The target is an FeS cluster biogenesis domain-containing protein: MNIHVSKQAASFYKREMELPAGAILRLYVRVGGVGSGGFSVGIMREEELNNRYYIESGSLYFTVSEDDFWYLDGMTIDYDADLEMIVFQQPRFADLHHPLET

The starting design is a 93-residue minibinder: SMSAAGKELLKQLQESPILEAAMKLIKFLEENPEPIPEVLDALKEVAENLKKRGTLQRVIDYYVELMESGQYEEAKQFLETFKQIVLAAKAAQ

Predicted structure:
Amino acid sequence: MNIHVSKQAASFYKREMELPAGAILRLYVRVGGVGSGGFSVGIMREEELNNRYYIESGSLYFTVSEDDFWYLDGMTIDYDADLEMIVFQQPRFADLHHPLET
Amino acid sequence: SMSAAGKELLKQLQESPILEAAMKLIKFLEENPEPIPEVLDALKEVAENLKKRGTLQRVIDYYVELMESGQYEEAKQFLETFKQIVLAAKAAQ
Repeated sequence: MNIHVSKQAASFYKREMELPAGAILRLYVRVGGVGSGGFSVGIMREEELNNRYYIESGSLYFTVSEDDFWYLDGMTIDYDADLEMIVFQQPRFADLHHPLET
Repeated sequence: SMSAAGKELLKQLQESPILEAAMKLIKFLEENPEPIPEVLDALKEVAENLKKRGTLQRVIDYYVELMESGQYEEAKQFLETFKQIVLAAKAAQ
């Protein structure tokens, strides 16, 4: 299990969610909704670091439950300054966030 | 009360490693493609009784929601997407 969160992405989350240093964010598989066939990346703040896997980026902790490893392993989370938004990249599931529009 | 098929599915999804559990769920859904109320009720009970398997619970709940609302083609597409993701994840191991 290995994810990457750029410092720019971490700074974005810290600013937008008004997080103190040491805050914990859990990444998870969101199921349902339109696009990506019903699968996407969710993020939520947690009070405790209950998962075994976590990384530090900037002053934040990013954690993933083992139940979500199958989807999140290899994920890169970056910030696109031109679009002013978070970008998720998952090479194992090419085009999951690029729906085949016809 | 849960059916014998539902009890066996719950055991398999709870005791197997996550990717094997996902494949077993996929196989069960492929073998039971009709919106049979007893099958859908069993799936709901399985989801309610899974422990520390939140992803599988959410997959089951969403699939059942689609089937109960008559969105059968959407349910088929969702299952195929789930299968493709699980197969890609297995290949990366």

The site combines a nonpolar surface, formed by target V31, F39, W70, Y71 and F93, with an acidic stretch, E66 to D68. Helix 5 of the binder lays F78, F82 and I85 against the nonpolar part, while helix 4 meets the acidic part through T55 and R58. All structures and binding changes described here are computed predictions, not experimental observations. Each candidate is made from, and compared with, the best design so far, called the reference.

## Candidate 1: F82I and I85K

When F82I and I85K are introduced, the predicted complex is far weaker. In the reference, both helix 5 residues touch target F39 and W70, and I85 also reaches Y71 and F93. The variant has no reliable bound structure. Burying a lysine among aromatic rings is probably costly, though the loss of the ring at 82 may contribute.

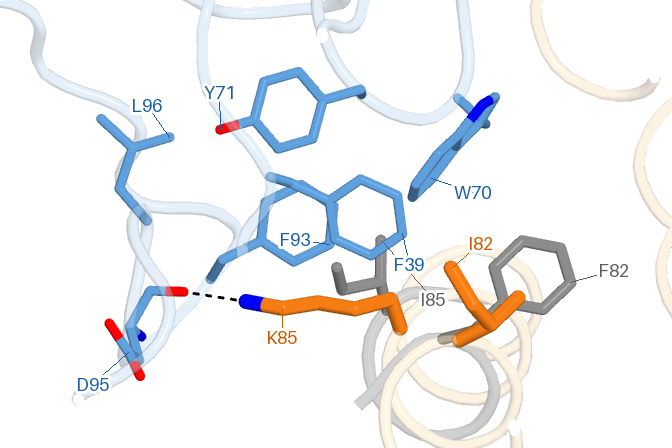
Binder changes F82I and I85K near target F39, W70, Y71 and F93, with old side chains gray, new ones orange and target residues blue. Here and below, any dashes link polar atoms that lie close in one sampled model; the discussion ignores those that don't recur across predictions.

## Candidate 2: Y62F and F78Y

Under Y62F and F78Y, the computed affinity moves downward. Binder Y62, on helix 4, normally rests against target V31 and G32, and binder F78 against V31 and F39. One ring loses a hydroxyl and the other gains one, but without a dependable model of the complex, neither can be blamed.

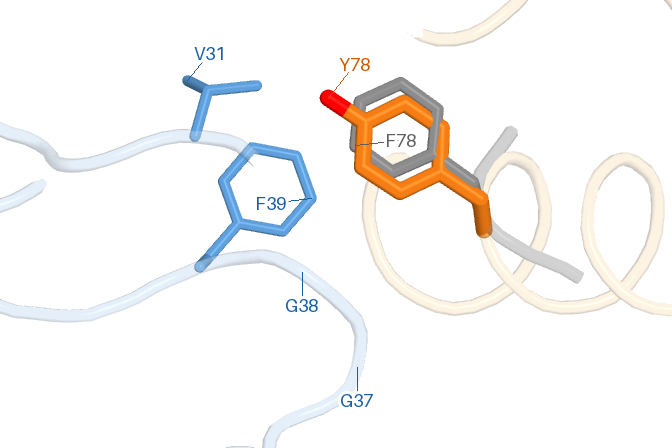
Binder change F78Y beside target V31, G37, G38 and F39.

## Candidate 3: R58H and F82M

The variant with R58H and F82M is expected to bind far less tightly than the reference. Binder R58 forms a salt bridge with target D68, hydrogen-bonds to the V29 backbone and leans on V31. The new arrangement is uncertain, but histidine is shorter and mostly neutral, and methionine at 82 offers no ring to target F39 and W70.

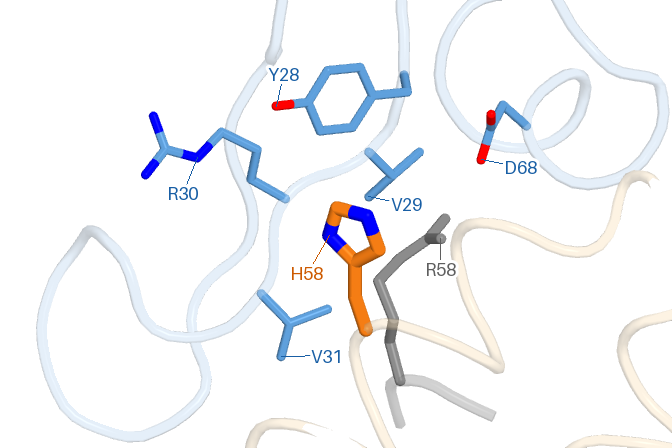
Binder change R58H beside target V29, V31 and D68.

## Candidate 4: R58Y

Under R58Y, predicted binding is worse. This single change shows that the arginine matters in its own right. No trustworthy geometry emerges, but tyrosine cannot form a salt bridge with target D68 and may miss the V29 backbone.

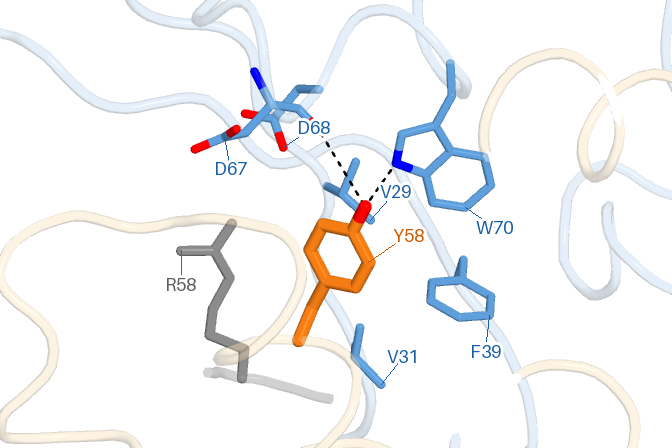
Binder change R58Y near target V29, V31, D67 and D68.

## Candidate 5: I18M and F78H

With I18M and F78H, the modelled interaction is reinforced. On helix 2, I18 only grazes target D67 and W70, whereas methionine settles against W70. Binder H78 keeps the contact with target F39 and exchanges that with V31 for a hydrogen bond to the G37 backbone. Elsewhere, binder V86 reaches target W70, and binder G54 loses its backbone bond to D67. Either change could account for the gain, and both enter the new reference.

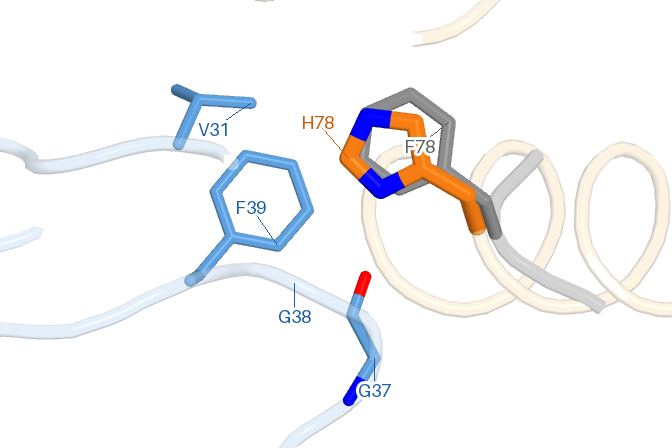
Binder change F78H beside target V31, G37, G38 and F39.

## Candidate 6: R53H and I85S

Modelling suggests that, upon R53H and I85S, the binder loses much of its affinity. Its loop residue R53 only brushes target D67, while I85 sits amid the target's aromatic rings. The variant cannot be placed with confidence, but a small, polar serine at 85 seems the likelier cause.

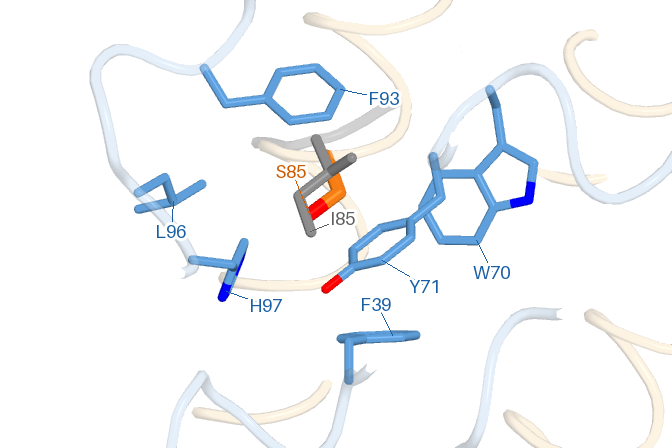
Binder change I85S, laid onto the reference pose, near target F39, W70, Y71 and F93.

## Candidate 7: M18N, H78N and A88M

When M18N, H78N and A88M are introduced, the computed complex is much weaker. In the reference, binder M18 touches target W70, H78 engages G37 and F39, and A88 on helix 5 meets F93. The new contacts are unresolved. The asparagines may offer too little nonpolar surface, or the methionine may crowd F93.

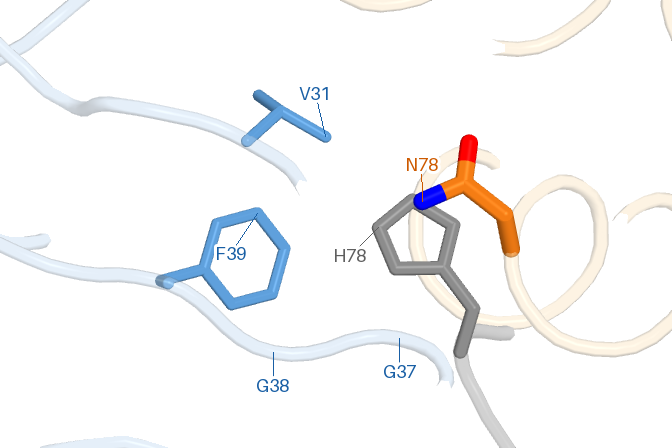
Binder change H78N beside target V31, G37, G38 and F39.

## Candidate 8: R58M

Under R58M, the predicted affinity drops sharply. No convincing complex results. Methionine could in principle still cover target V31, but its side chain cannot donate arginine's hydrogen bond to the V29 backbone. As with R58Y, the charged, hydrogen-bonding tip appears to be what is missed.

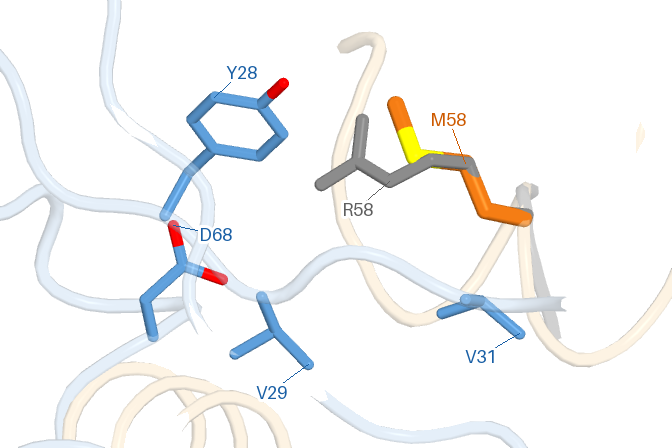
Binder change R58M, laid onto the reference pose, near target Y28, V29, V31 and D68.

## Candidate 9: V59M and I85H

The variant with V59M and I85H is predicted to hold the target far less tightly. Binder V59, on helix 4, lies against target V31 and F39, and shares F39 with I85. The binding mode is unclear, but methionine may be too long at 59, and histidine too polar at 85.

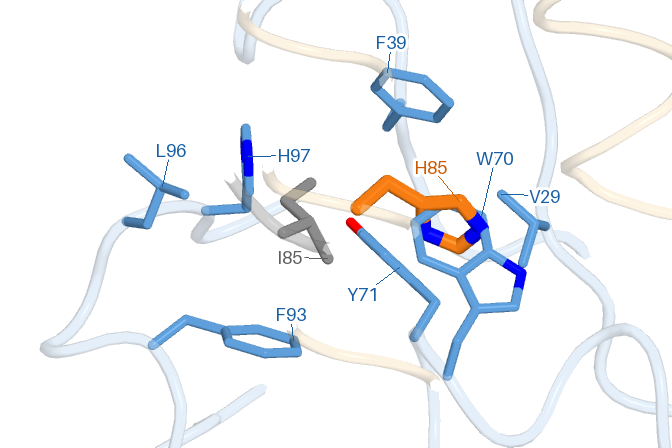
Binder change I85H, laid onto the reference pose, near target F39, W70, Y71 and F93.

## Candidate 10: T55V and R58E

Under T55V and R58E, modelled binding is far worse. Binder T55 hydrogen-bonds to target D68 and touches W70, and valine keeps its shape without the hydroxyl. Glutamate at 58 cannot donate a bond to target V29 and brings negative charge toward the acidic stretch. Both are plausible penalties, though no firm structure confirms them.

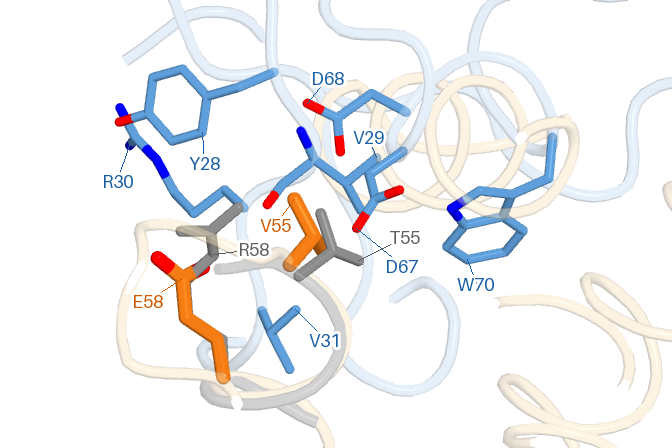
Binder changes T55V and R58E, laid onto the reference pose, near target V29, D67, D68 and W70.

## Candidate 11: Y62F and F82S

Due to Y62F and F82S, the predicted interaction is severely undermined. Binder position 62 loses a hydroxyl near target V31 and G32, and position 82 loses a whole ring against F39 and W70. The latter would seem the greater loss, but the changes are not separated and the bound geometry is doubtful.

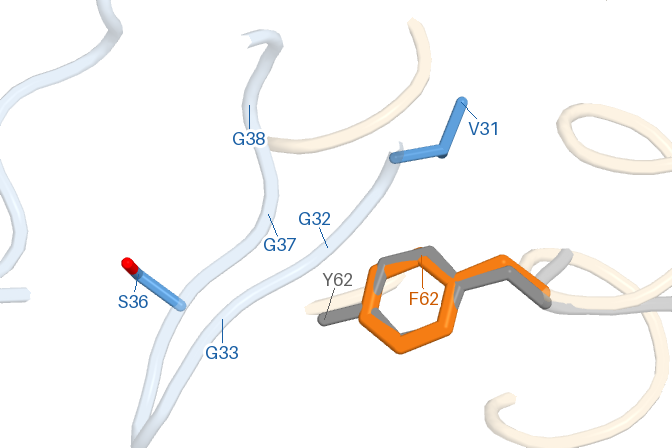
Binder change Y62F beside target V31, G32 and G33.

## Candidate 12: T55L, Y62S and A92D

Modelling suggests that T55L, Y62S and A92D cost the binder a great deal of affinity. Leucine cannot keep the hydrogen bond to target D68, and serine lacks the ring that covers V31 and G32. An aspartate at the end of helix 5 might pair with target R92, which the alanine touches, but the complex is too poorly defined to tell.

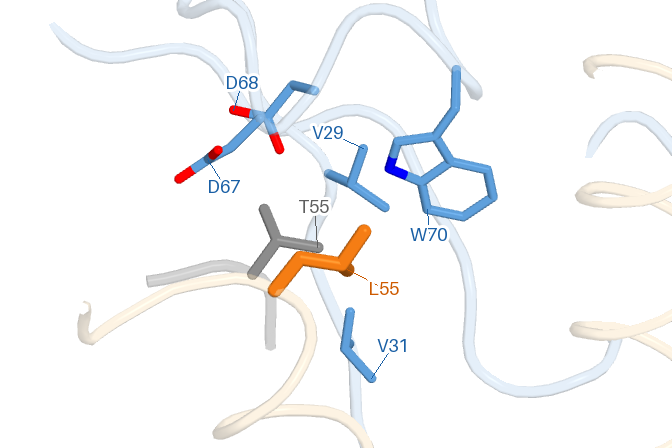
Binder change T55L near target D67, D68 and W70.

## Candidate 13: M18F, I85F and A89E

When M18F, I85F and A89E are introduced, the modelled complex is far weaker. Each new residue nevertheless adds contacts: F18 with target D67, F85 with H97, H98 and P99, and E89, on helix 5, through a salt bridge with R92. Meanwhile binder L19 and V86 leave target W70, A88 leaves F93, and R58 approaches the like charge of target R26. The larger side chains may shift the binder at the expense of its overall fit.

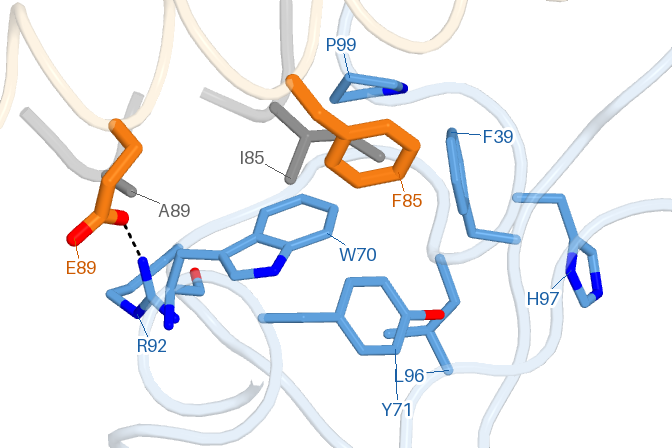
Binder changes I85F and A89E near target F39, W70, R92, H97 and P99.

## Candidate 14: T55S

Under T55S, the computed affinity moves upward. Threonine hydrogen-bonds to target D68, whereas serine bonds to the side chain and backbone of D67 and to W70, while still resting on that ring. Binder G54 regains its backbone bond to D67, although V86 loses touch with W70. Shedding a methyl group probably lets this part of helix 4 seat better. This candidate becomes the reference.

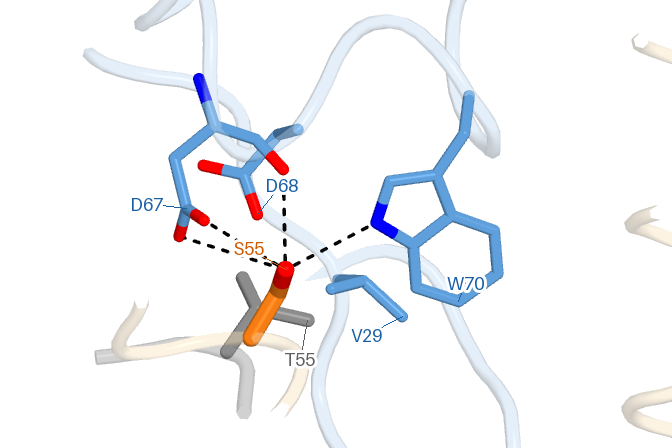
Binder change T55S beside target V29, D67, D68 and W70.

## Candidate 15: A22P, K24I and A89Y

The variant with A22P, K24I and A89Y is expected to bind more tightly than the reference. Binder A89 touches only target W70, while tyrosine spans F69, W70, D73 and R92. On helix 2, P22 makes a new contact with W70 as M18 moves from W70 to E66, and position 24 has no lasting contact before or after. The broader coverage around W70 may outweigh losses such as that between binder V59 and target F39. No change is isolated, and all three are carried forward.

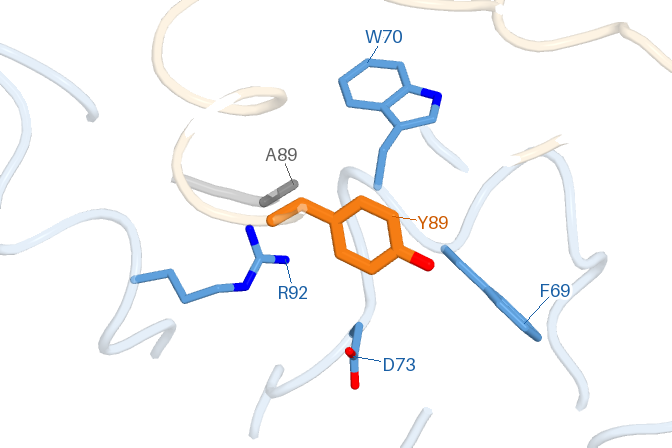
Binder change A89Y beside target F69, W70, D73 and R92.

## Candidate 16: M18I and H78F

Under M18I and H78F, predicted binding is essentially unaffected. Both restore starting residues. Binder I18 touches target E66 and D67 as methionine does, and F78 keeps F39 while trading G37 and G38 for V31. The advantage seen in candidate 5 thus seems to depend on the surrounding sequence. The reference stands.

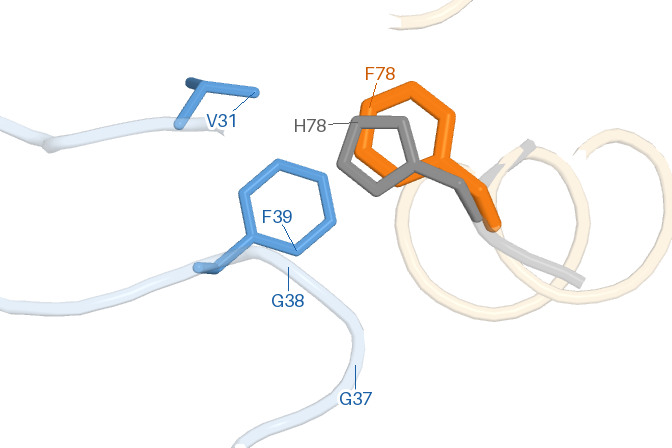
Binder change H78F beside target V31, G37, G38 and F39.

## Candidate 17: M18I

With M18I alone, the modelled interaction is largely undisturbed. Either side chain lies against target E66 and D67, and added contacts, from binder L19 to target F69 and from A88 to R92, bring no clear benefit. The reference keeps methionine.

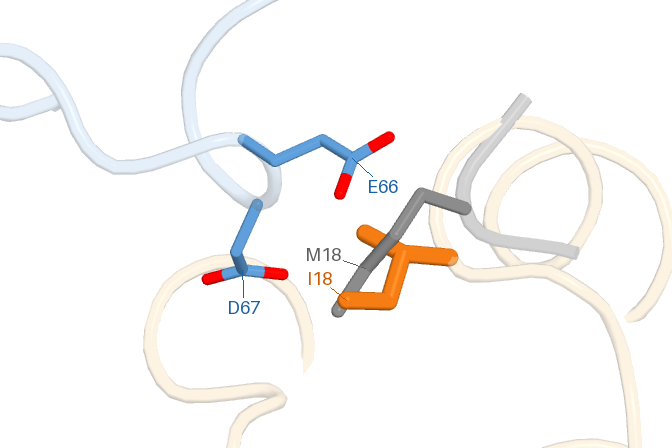
Binder change M18I beside target E66 and D67.

## Candidate 18: M18I and K52D

Modelling suggests that, upon M18I and K52D, the binder retains about the same affinity. I18 again meets target E66 and D67, and binder L19 picks up E66 and F69. Loop position 52 hardly reaches target D67 with either charge, which probably explains why the reversal is tolerated. Neither change is kept.

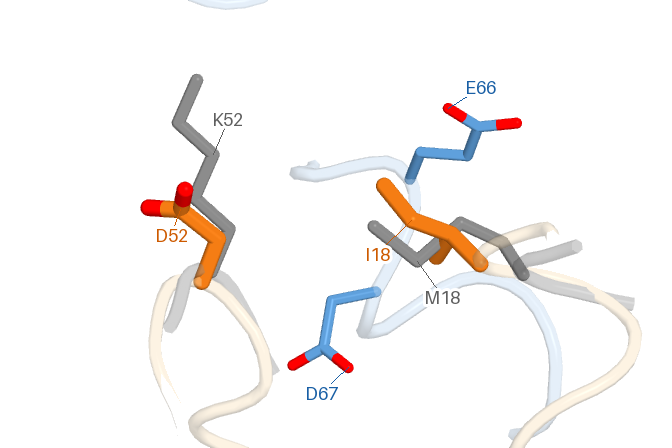
Binder changes M18I and K52D near target E66 and D67.

## What the target asks of a binder

The best design overall is candidate 15, which carries I18M, A22P, K24I, T55S, F78H and A89Y. Its interface is modelled with confidence, and it is predicted to bind far better than the start.

Its sequence is: SMSAAGKELLKQLQESPMLEAPMILIKFLEENPEPIPEVLDALKEVAENLKKRGSLQRVIDYYVELMESGQYEEAKQHLETFKQIVLAYKAAQ

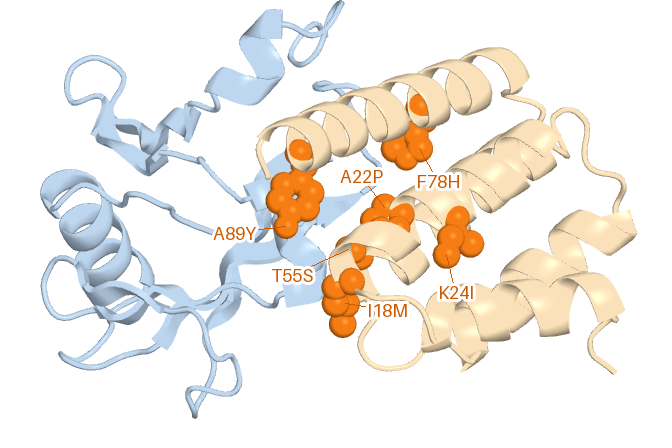
The whole final complex, with the target pale blue, the binder pale orange and the side chains that differ from the start as orange spheres.

The predictions favor a nonpolar core fitted to target F39 and W70, with phenylalanine at binder position 82 and isoleucine at 85. Every candidate that replaces either fares far worse, though always alongside other changes. Near target V31, they support keeping V59 and Y62, with the same caveat. Around W70, they favor the set of changes that includes P22 and Y89.

The clearest evidence from single changes concerns the binder residues facing the acidic stretch: a small, hydroxyl-bearing serine at 55 for target D67 and W70, and arginine at 58 for D68 and the V29 backbone. In the final setting, position 18 accepts methionine or isoleucine, 78 histidine or phenylalanine, and 52 either charge. The predictions argue against replacing R58, removing the hydroxyl at 55, putting polar side chains in the core, and adding bulk that wins local contacts while displacing established ones.